Researcher: The residue that catches my eye at this site is a loop glycine, one of an adjacent pair, with no side chain to cover its backbone. It belongs to our target, a DUF2620 family protein from Faecalibaculum rodentium.

Target: MSFVAYQENENAALIEQYGNGQVEVKVMGDLQAAMALKNGEADYYFGSCQTGAGGALSMAIALNGMSKCIPVAMVGKVLDDAEIAQAIAEGKTAFGFVPESAASVIPVIMNELLK

Starting minibinder: SNLEEYEDLSELSEEEFDEFVEEYVEEYQPERDFLKEQYEELKEYYESGKIDKETGKIAIKFIKKLIDRIIELEAQ

Predicted structure:
Amino acid sequence: MSFVAYQENENAALIEQYGNGQVEVKVMGDLQAAMALKNGEADYYFGSCQTGAGGALSMAIALNGMSKCIPVAMVGKVLDDAEIAQAIAEGKTAFGFVPESAASVIPVIMNELLK
Amino acid sequence: SNLEEYEDLSELSEEEFDEFVEEYVEEYQPERDFLKEQYEELKEYYESGKIDKETGKIAIKFIKKLIDRIIELEAQ
């Protein structure tokens, strides 16, 4: 089981913590991560950007299409658990969020992905 | 949102592409300096053959248009 590009070691630690020993996390730049997702080398993409969720997903969208990507937490807008679960059921594989929301959204995403 | 209606950037007309860019900047407010870093890295990938030409051209166009739109709004 392979994952998941991210710029911040803190997010990788959260993903591993909630990975239940089933995931491999790789920290890399957003372009490398978006390419890994596109090529099937990674199953999921977790990205955050301190200036906004849009910067976290721009490369993922450019390379993988908007239909695969969802901002789960932006300033002033955070999806609830049911909305995140619905996005995953719809086939979203790239998740964008502001860093201050990582600890709240990553566990929900990981729990849903590992069902 | 209207952004979720677009599946693949390669399928958009020029008008649809420009509308997508405008809506993206308005909704997600990406930062110009970060986009400029992405643009330079993406050009390097394209020039070195790390990304296929069709995908690379579309991605470069998208990031460039995002940057140009932000600059345009900043000039208002």

Modeller: That is target G54, and nearby lie the greasy side chains of L31, M35, M59, I61 and M66. The structures and binding effects here are all computed estimates that only experiments could confirm. Each mutant of the binder is compared with the template, the best design so far.

Researcher: In the binder, L9 grazes target A62, and E41 meets target L31 near the like-charged D30. Do L9P and E41L push predicted affinity up or down?

Modeller: Down. L41 keeps the L31 contact without the repulsion, but binder Y24 and Q38 lose their hydrogen bonds to target S58, which may outweigh that relief.

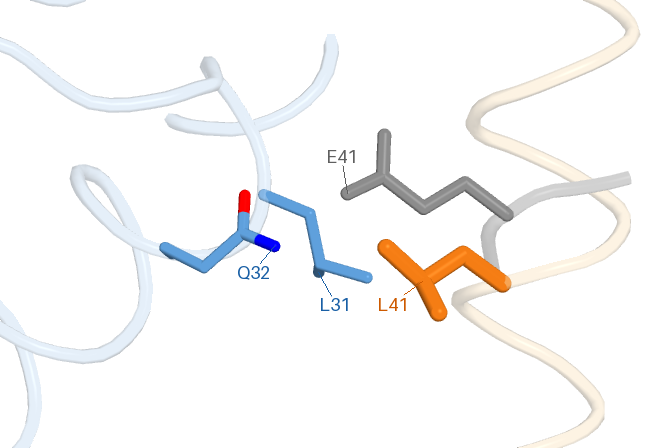
E41L beside target L31 and Q32, with the old side chain gray, the new one orange and target residues blue. Here and below, any dashes link polar atoms that lie close in one sampled model; the description keeps to bonds found in a majority of the models.

Researcher: Binder Y24 hydrogen-bonds to the backbone of target G54 and S58 and lies against I61, while binder F62 meets target A62. Should Y24H with F62Y bind worse than the template?

Modeller: Yes, it is predicted to bind worse. Y62 adds target I61, but H24 has no steady contact. Histidine probably cannot reach the backbone that tyrosine's hydroxyl does.

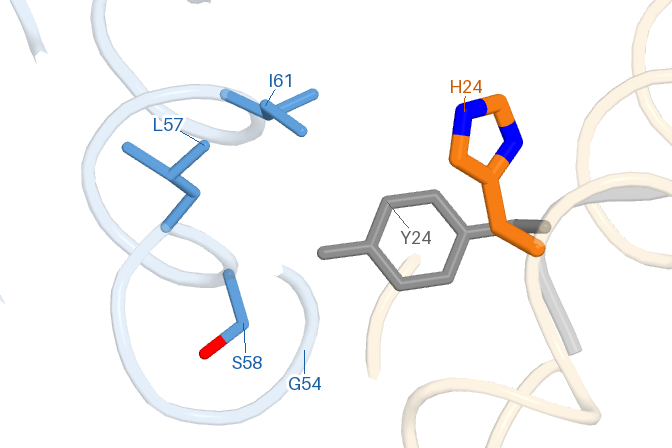
Y24H with target G54, L57, S58 and I61.

Researcher: Binder E31 touches target T51, and binder F34 covers target G55. Would the E31D, F34E mutant bind less well?

Modeller: No, about as well in the predictions, so the template stays. D31 loses steady contact. E34 hydrogen-bonds to target Y6 but sits near the acidic D30, so gains and losses may cancel.

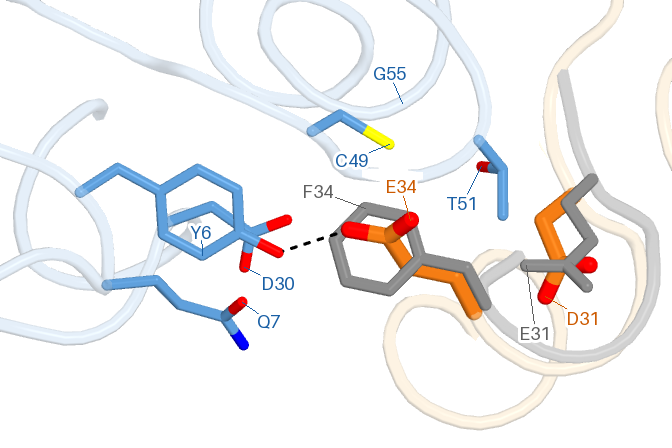
F34E and E31D with target Y6, D30, T51 and G55.

Researcher: Binder L42 rests on target M59, and binder F62 on A62. Do L42M and F62Y leave affinity intact?

Modeller: No, predicted affinity drops sharply. M42 adds target L31 and L63, and Y62 adds I61, yet binder Y24 loses its hold on target S58. The new contacts may come at the expense of the original fit.

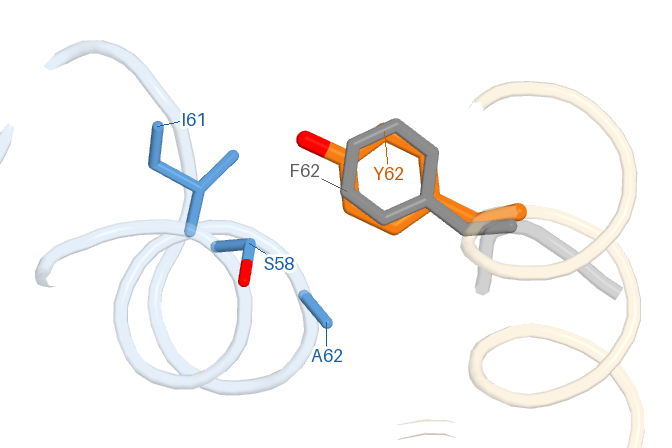
F62Y with target S58, I61 and A62.

Researcher: Binder L35 only brushes target S58, while binder Y45 lies across target L31 and M35. Which way do L35Q and Y45D move affinity?

Modeller: Far down, by the prediction. Q35 stays marginal, D45 makes no steady contact, and binder I51 leaves target M35 and L63. A short, charged side chain is probably poor cover for this hydrophobic patch.

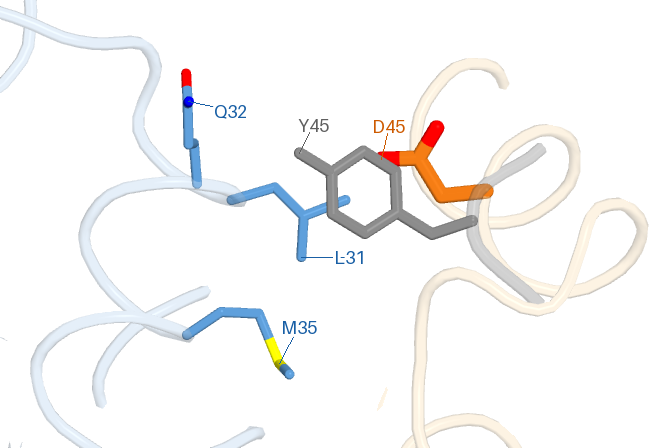
Y45D with target L31, Q32 and M35.

Researcher: Binder Y28 spans target G54, M66, P71 and M74, and binder T55 meets target K38 and L63. In deciding what to keep, should we expect Y28V with T55K to bind worse?

Modeller: Yes, worse than the template in the model. V28 reaches only G54, while K55 loses L63 and brings positive charge up to K38. Either could account for the drop.

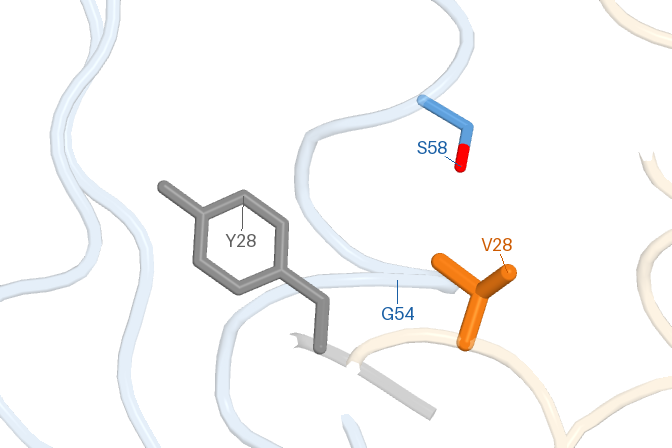
Y28V with target G54 and S58, the old binder laid onto the new pose.

Researcher: Back to binder L35, at the edge of target S58, and binder F62, on A62. Would L35H with F62Y bind less well?

Modeller: Yes, it is expected to bind far less well. H35 merely skims target G54, G55 and S58, Y62 still meets A62, and binder Y24 loses target I61. Such small changes don't explain so large a fall.

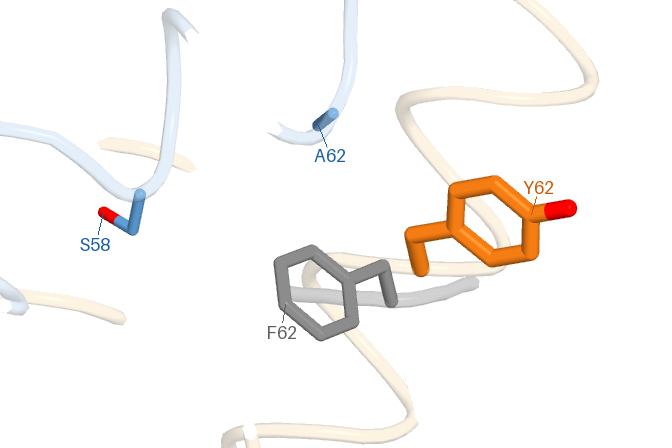
F62Y with target S58 and A62.

Researcher: Binder F34 sits over target G55, and binder E41 touches L31 near D30. Does affinity hold with F34Y and E41D?

Modeller: Predicted affinity actually increases, and this mutant becomes the template. Y34 keeps G55, adds target Y6 and hydrogen-bonds to D30, while D41 draws back from L31. Binder E7 and Y28 gain backbone hydrogen bonds to target M66 and G54, respectively. These bonds plausibly help, though neither mutation can take the credit alone.

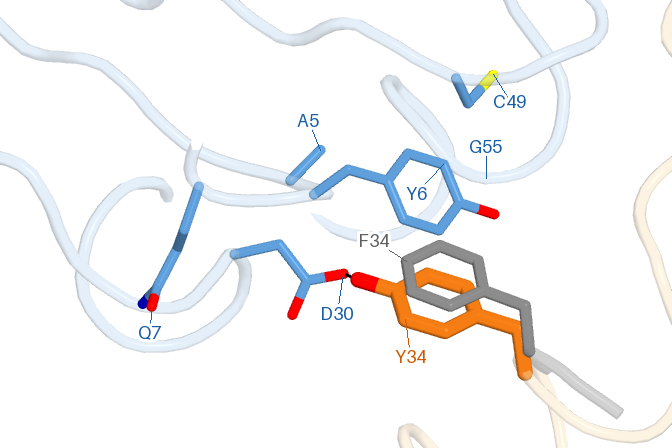
F34Y with target Y6, D30, C49 and G55.

Researcher: Binder Y28 now bonds through its backbone to target T51 and G54 and contacts A53, M66, P71 and M74. Binder Y45 covers target L31 and M35. Do Y28M and Y45T raise or lower affinity?

Modeller: They lower it in the predictions. T45 keeps both partners, but M28 loses M66, M74 and the backbone bonds. A flexible chain may fill this surface less well than a broad ring.

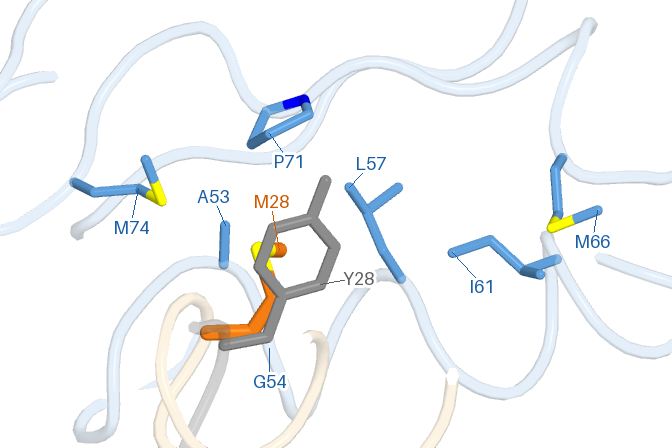
Y28M with target A53, G54, M66, P71 and M74.

Researcher: Binder L3 and L9 make only glancing contact, with target M66 and A62 respectively. Should the L3V, L9Y mutant bind worse than the template?

Modeller: Yes, far worse, as modelled. V3 has no steady contact, and Y9 settles on target I61 and A62. Binder F20 loses I61, and the backbone bonds to target M66 and G54 disappear, so the added ring may crowd its neighbours.

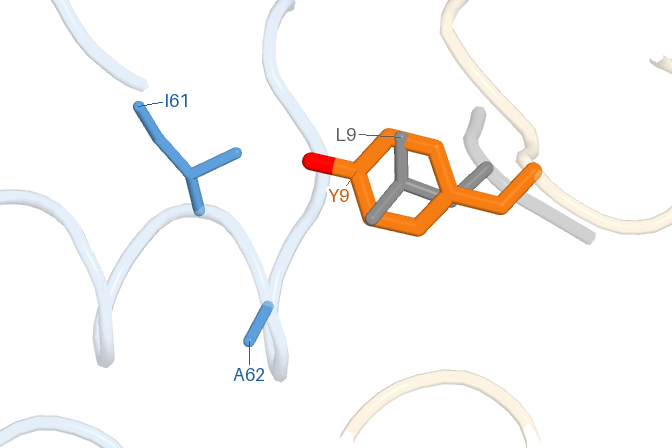
L9Y with target I61 and A62.

Researcher: Binder E7 has that backbone bond to target M66 and touches S67. Binder Y34 meets target Y6, D30 and G55. Would E7G with Y34M bind less well?

Modeller: No, it is predicted to bind better, and it is the new template. G7 loses S67 but keeps the bond, which needs no side chain. M34 keeps Y6 and G55 and trades D30 for C49. Methionine may suit that nonpolar corner, or glycine may relax the binder's loop; either way, the hydrogen bond from position 34 to D30 looks dispensable.

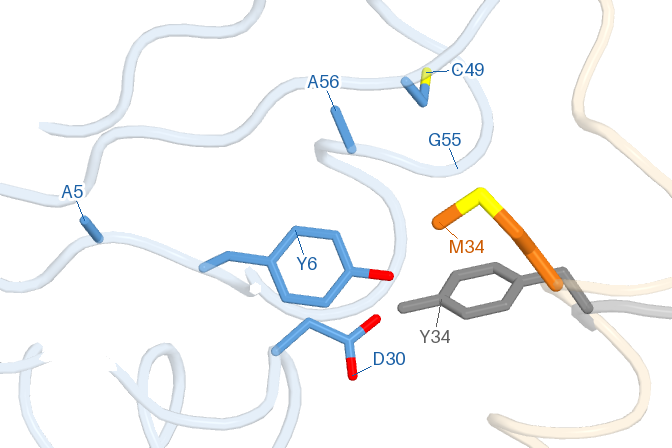
Y34M with target Y6, D30, C49 and G55.

Researcher: Binder L3 skims target M66, and binder Y28 stretches from target T51 to M74. Do L3F and Y28Q preserve affinity?

Modeller: No, computed affinity falls steeply. F3 finds target I61 and P71, but Q28 touches only G54, and binder G7 loses its bond to M66. Polar glutamine seems a poor substitute for a ring among methionines and proline.

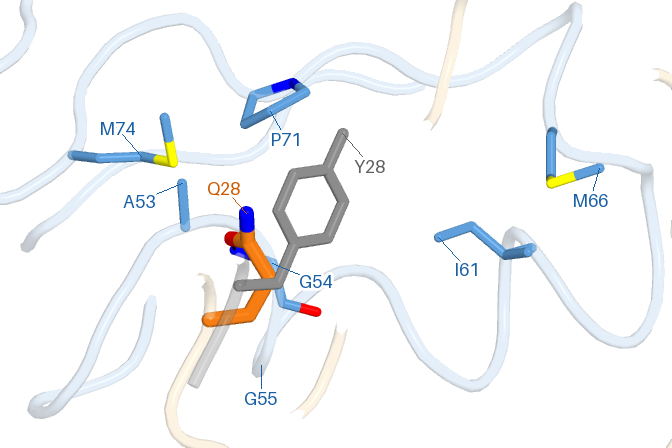
Y28Q with target G54, M66, P71 and M74.

Researcher: Binder Y24 hydrogen-bonds to the backbone at target G54 and S58, and binder L35 grazes S58. Do Y24F and L35F send affinity up or down?

Modeller: A long way down, in the model. F24 keeps the ring contacts but cannot make those bonds. F35 presses against G54 and S58, and binder Y28 loses its bond to G54. The missing hydroxyl is a likely cause, though the bulk of F35 could also be responsible.

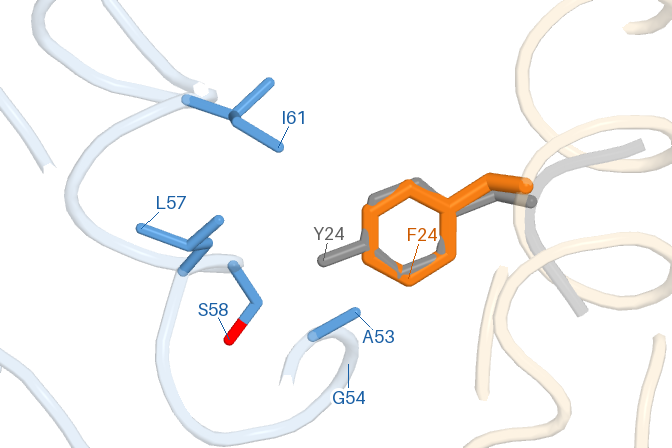
Y24F with target G54, S58 and I61.

Researcher: Binder Y28 has its backbone bonds and its patch around target P71, and binder M34 meets target Y6, C49 and G55. Should Y28F with M34F bind worse?

Modeller: Yes, the prediction is much worse. F28 still covers M66, P71 and M74 but loses A53 and the backbone bonds, while F34 loses Y6. Binder G7 also lets go of M66. A ring at 28 may not suffice, although the change at 34 clouds that reading.

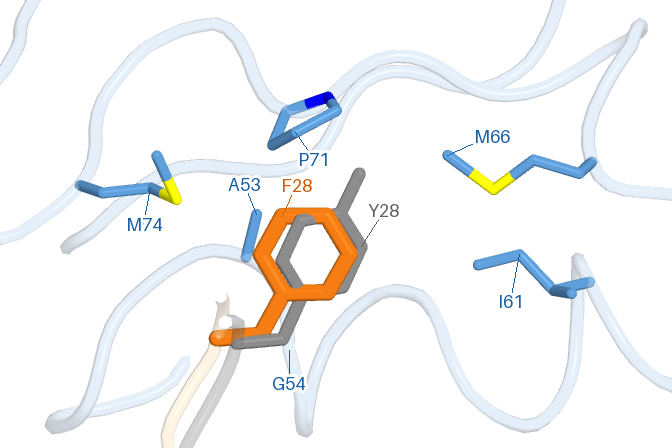
Y28F with target A53, G54, M66, P71 and M74.

Researcher: In the loop after the binder's first helix, Q29 brushes target T51 and P30 rests on target G54. Would Q29S with P30A bind less well?

Modeller: Yes, far less well by the computed estimate. S29 has no steady contact and A30 leaves G54. Binder E31 gains hydrogen bonds to T51 and G54, but binder G7 and Y28 lose theirs to M66 and T51. Proline's rigid ring may help shape this loop.

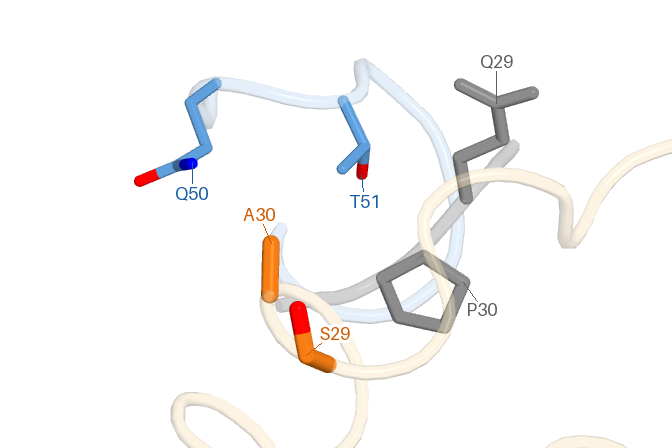
P30A and Q29S with target Q50 and T51, the old binder laid onto the new pose.

Researcher: Binder Y28 and P30 both meet target G54, with Y28 also reaching M66, P71 and M74. Do Y28H and P30Y leave affinity intact?

Modeller: No, a large drop is predicted. Y30 still touches G54, but H28 keeps only target A53, and binder Y24 and G7 lose their bonds to the target backbone. A smaller, polar ring and the loss of proline may both unsettle the region.

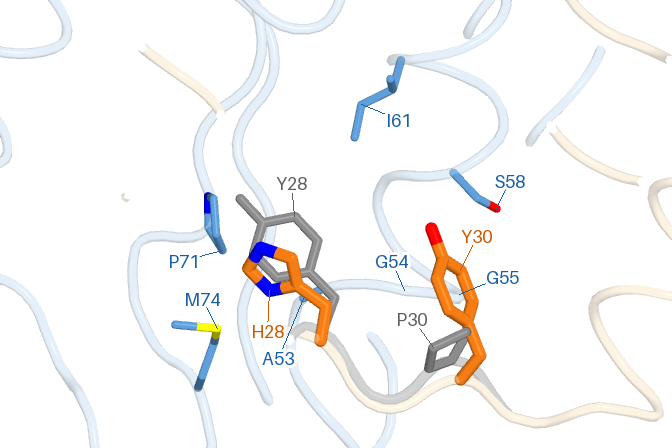
Y28H and P30Y with target A53, G54, S58, P71 and M74.

Researcher: Binder I51 contacts target M35 and L63, and binder I63 contacts target M59. Where do I51M and I63F take affinity?

Modeller: Steeply down, in the predictions. M51 loses L63, while F63 spreads onto target S58 and A62. The binder shifts position, and its Y28 loses the bonds to T51 and G54. The larger ring may act as a wedge.

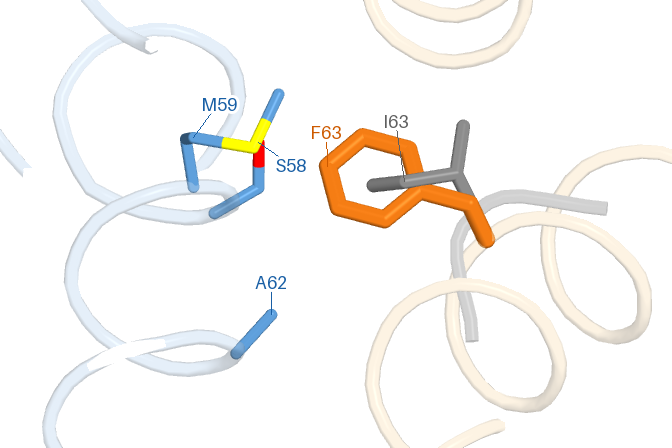
I63F with target S58, M59 and A62.

Researcher: Which design comes out best overall?

Modeller: The template carrying E7G, F34M and E41D. It is predicted to bind far better than the start, and its modelled interface is confident.

Final sequence: SNLEEYGDLSELSEEEFDEFVEEYVEEYQPERDMLKEQYEDLKEYYESGKIDKETGKIAIKFIKKLIDRIIELEAQ

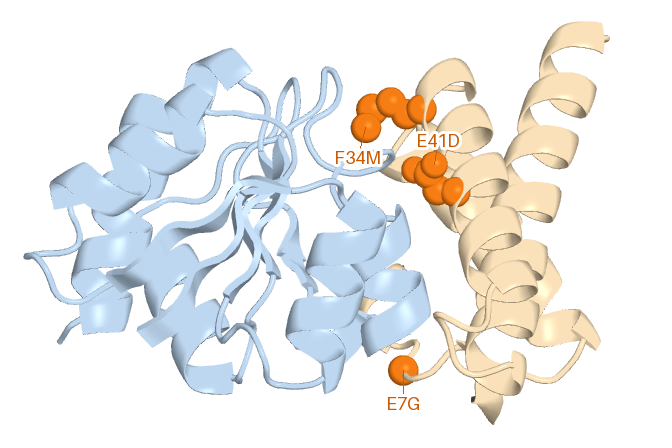
The final complex, with the target pale blue, the binder pale orange and the side chains that differ from the start as orange spheres.

Researcher: So what does this target want from a binder?

Modeller: The predictions favor tyrosine at binder 24, offering its hydroxyl to the backbone of target G54 and S58, and at 28, covering target M66, P71 and M74 while its backbone bonds to T51 and G54. They favor proline at 30, methionine at 34 against target Y6, C49 and G55, and a backbone bond from 7 to target M66. Binder Q38 supplies hydrogen bonds to target D30 and S58, while L42, Y45, I51 and I63 cover the hydrophobic patch of target L31, M35, M59 and L63.

They disfavor replacing Y24, Y28 or P30, putting an acid at binder 45 or a lysine at 55, and adding bulk at 9, 35, 62 or 63. The mutations all came in pairs, so these assignments are inferences. The broader pattern is that extra side-chain contacts do not make up for disturbing the hydrogen bonds to the target's backbone.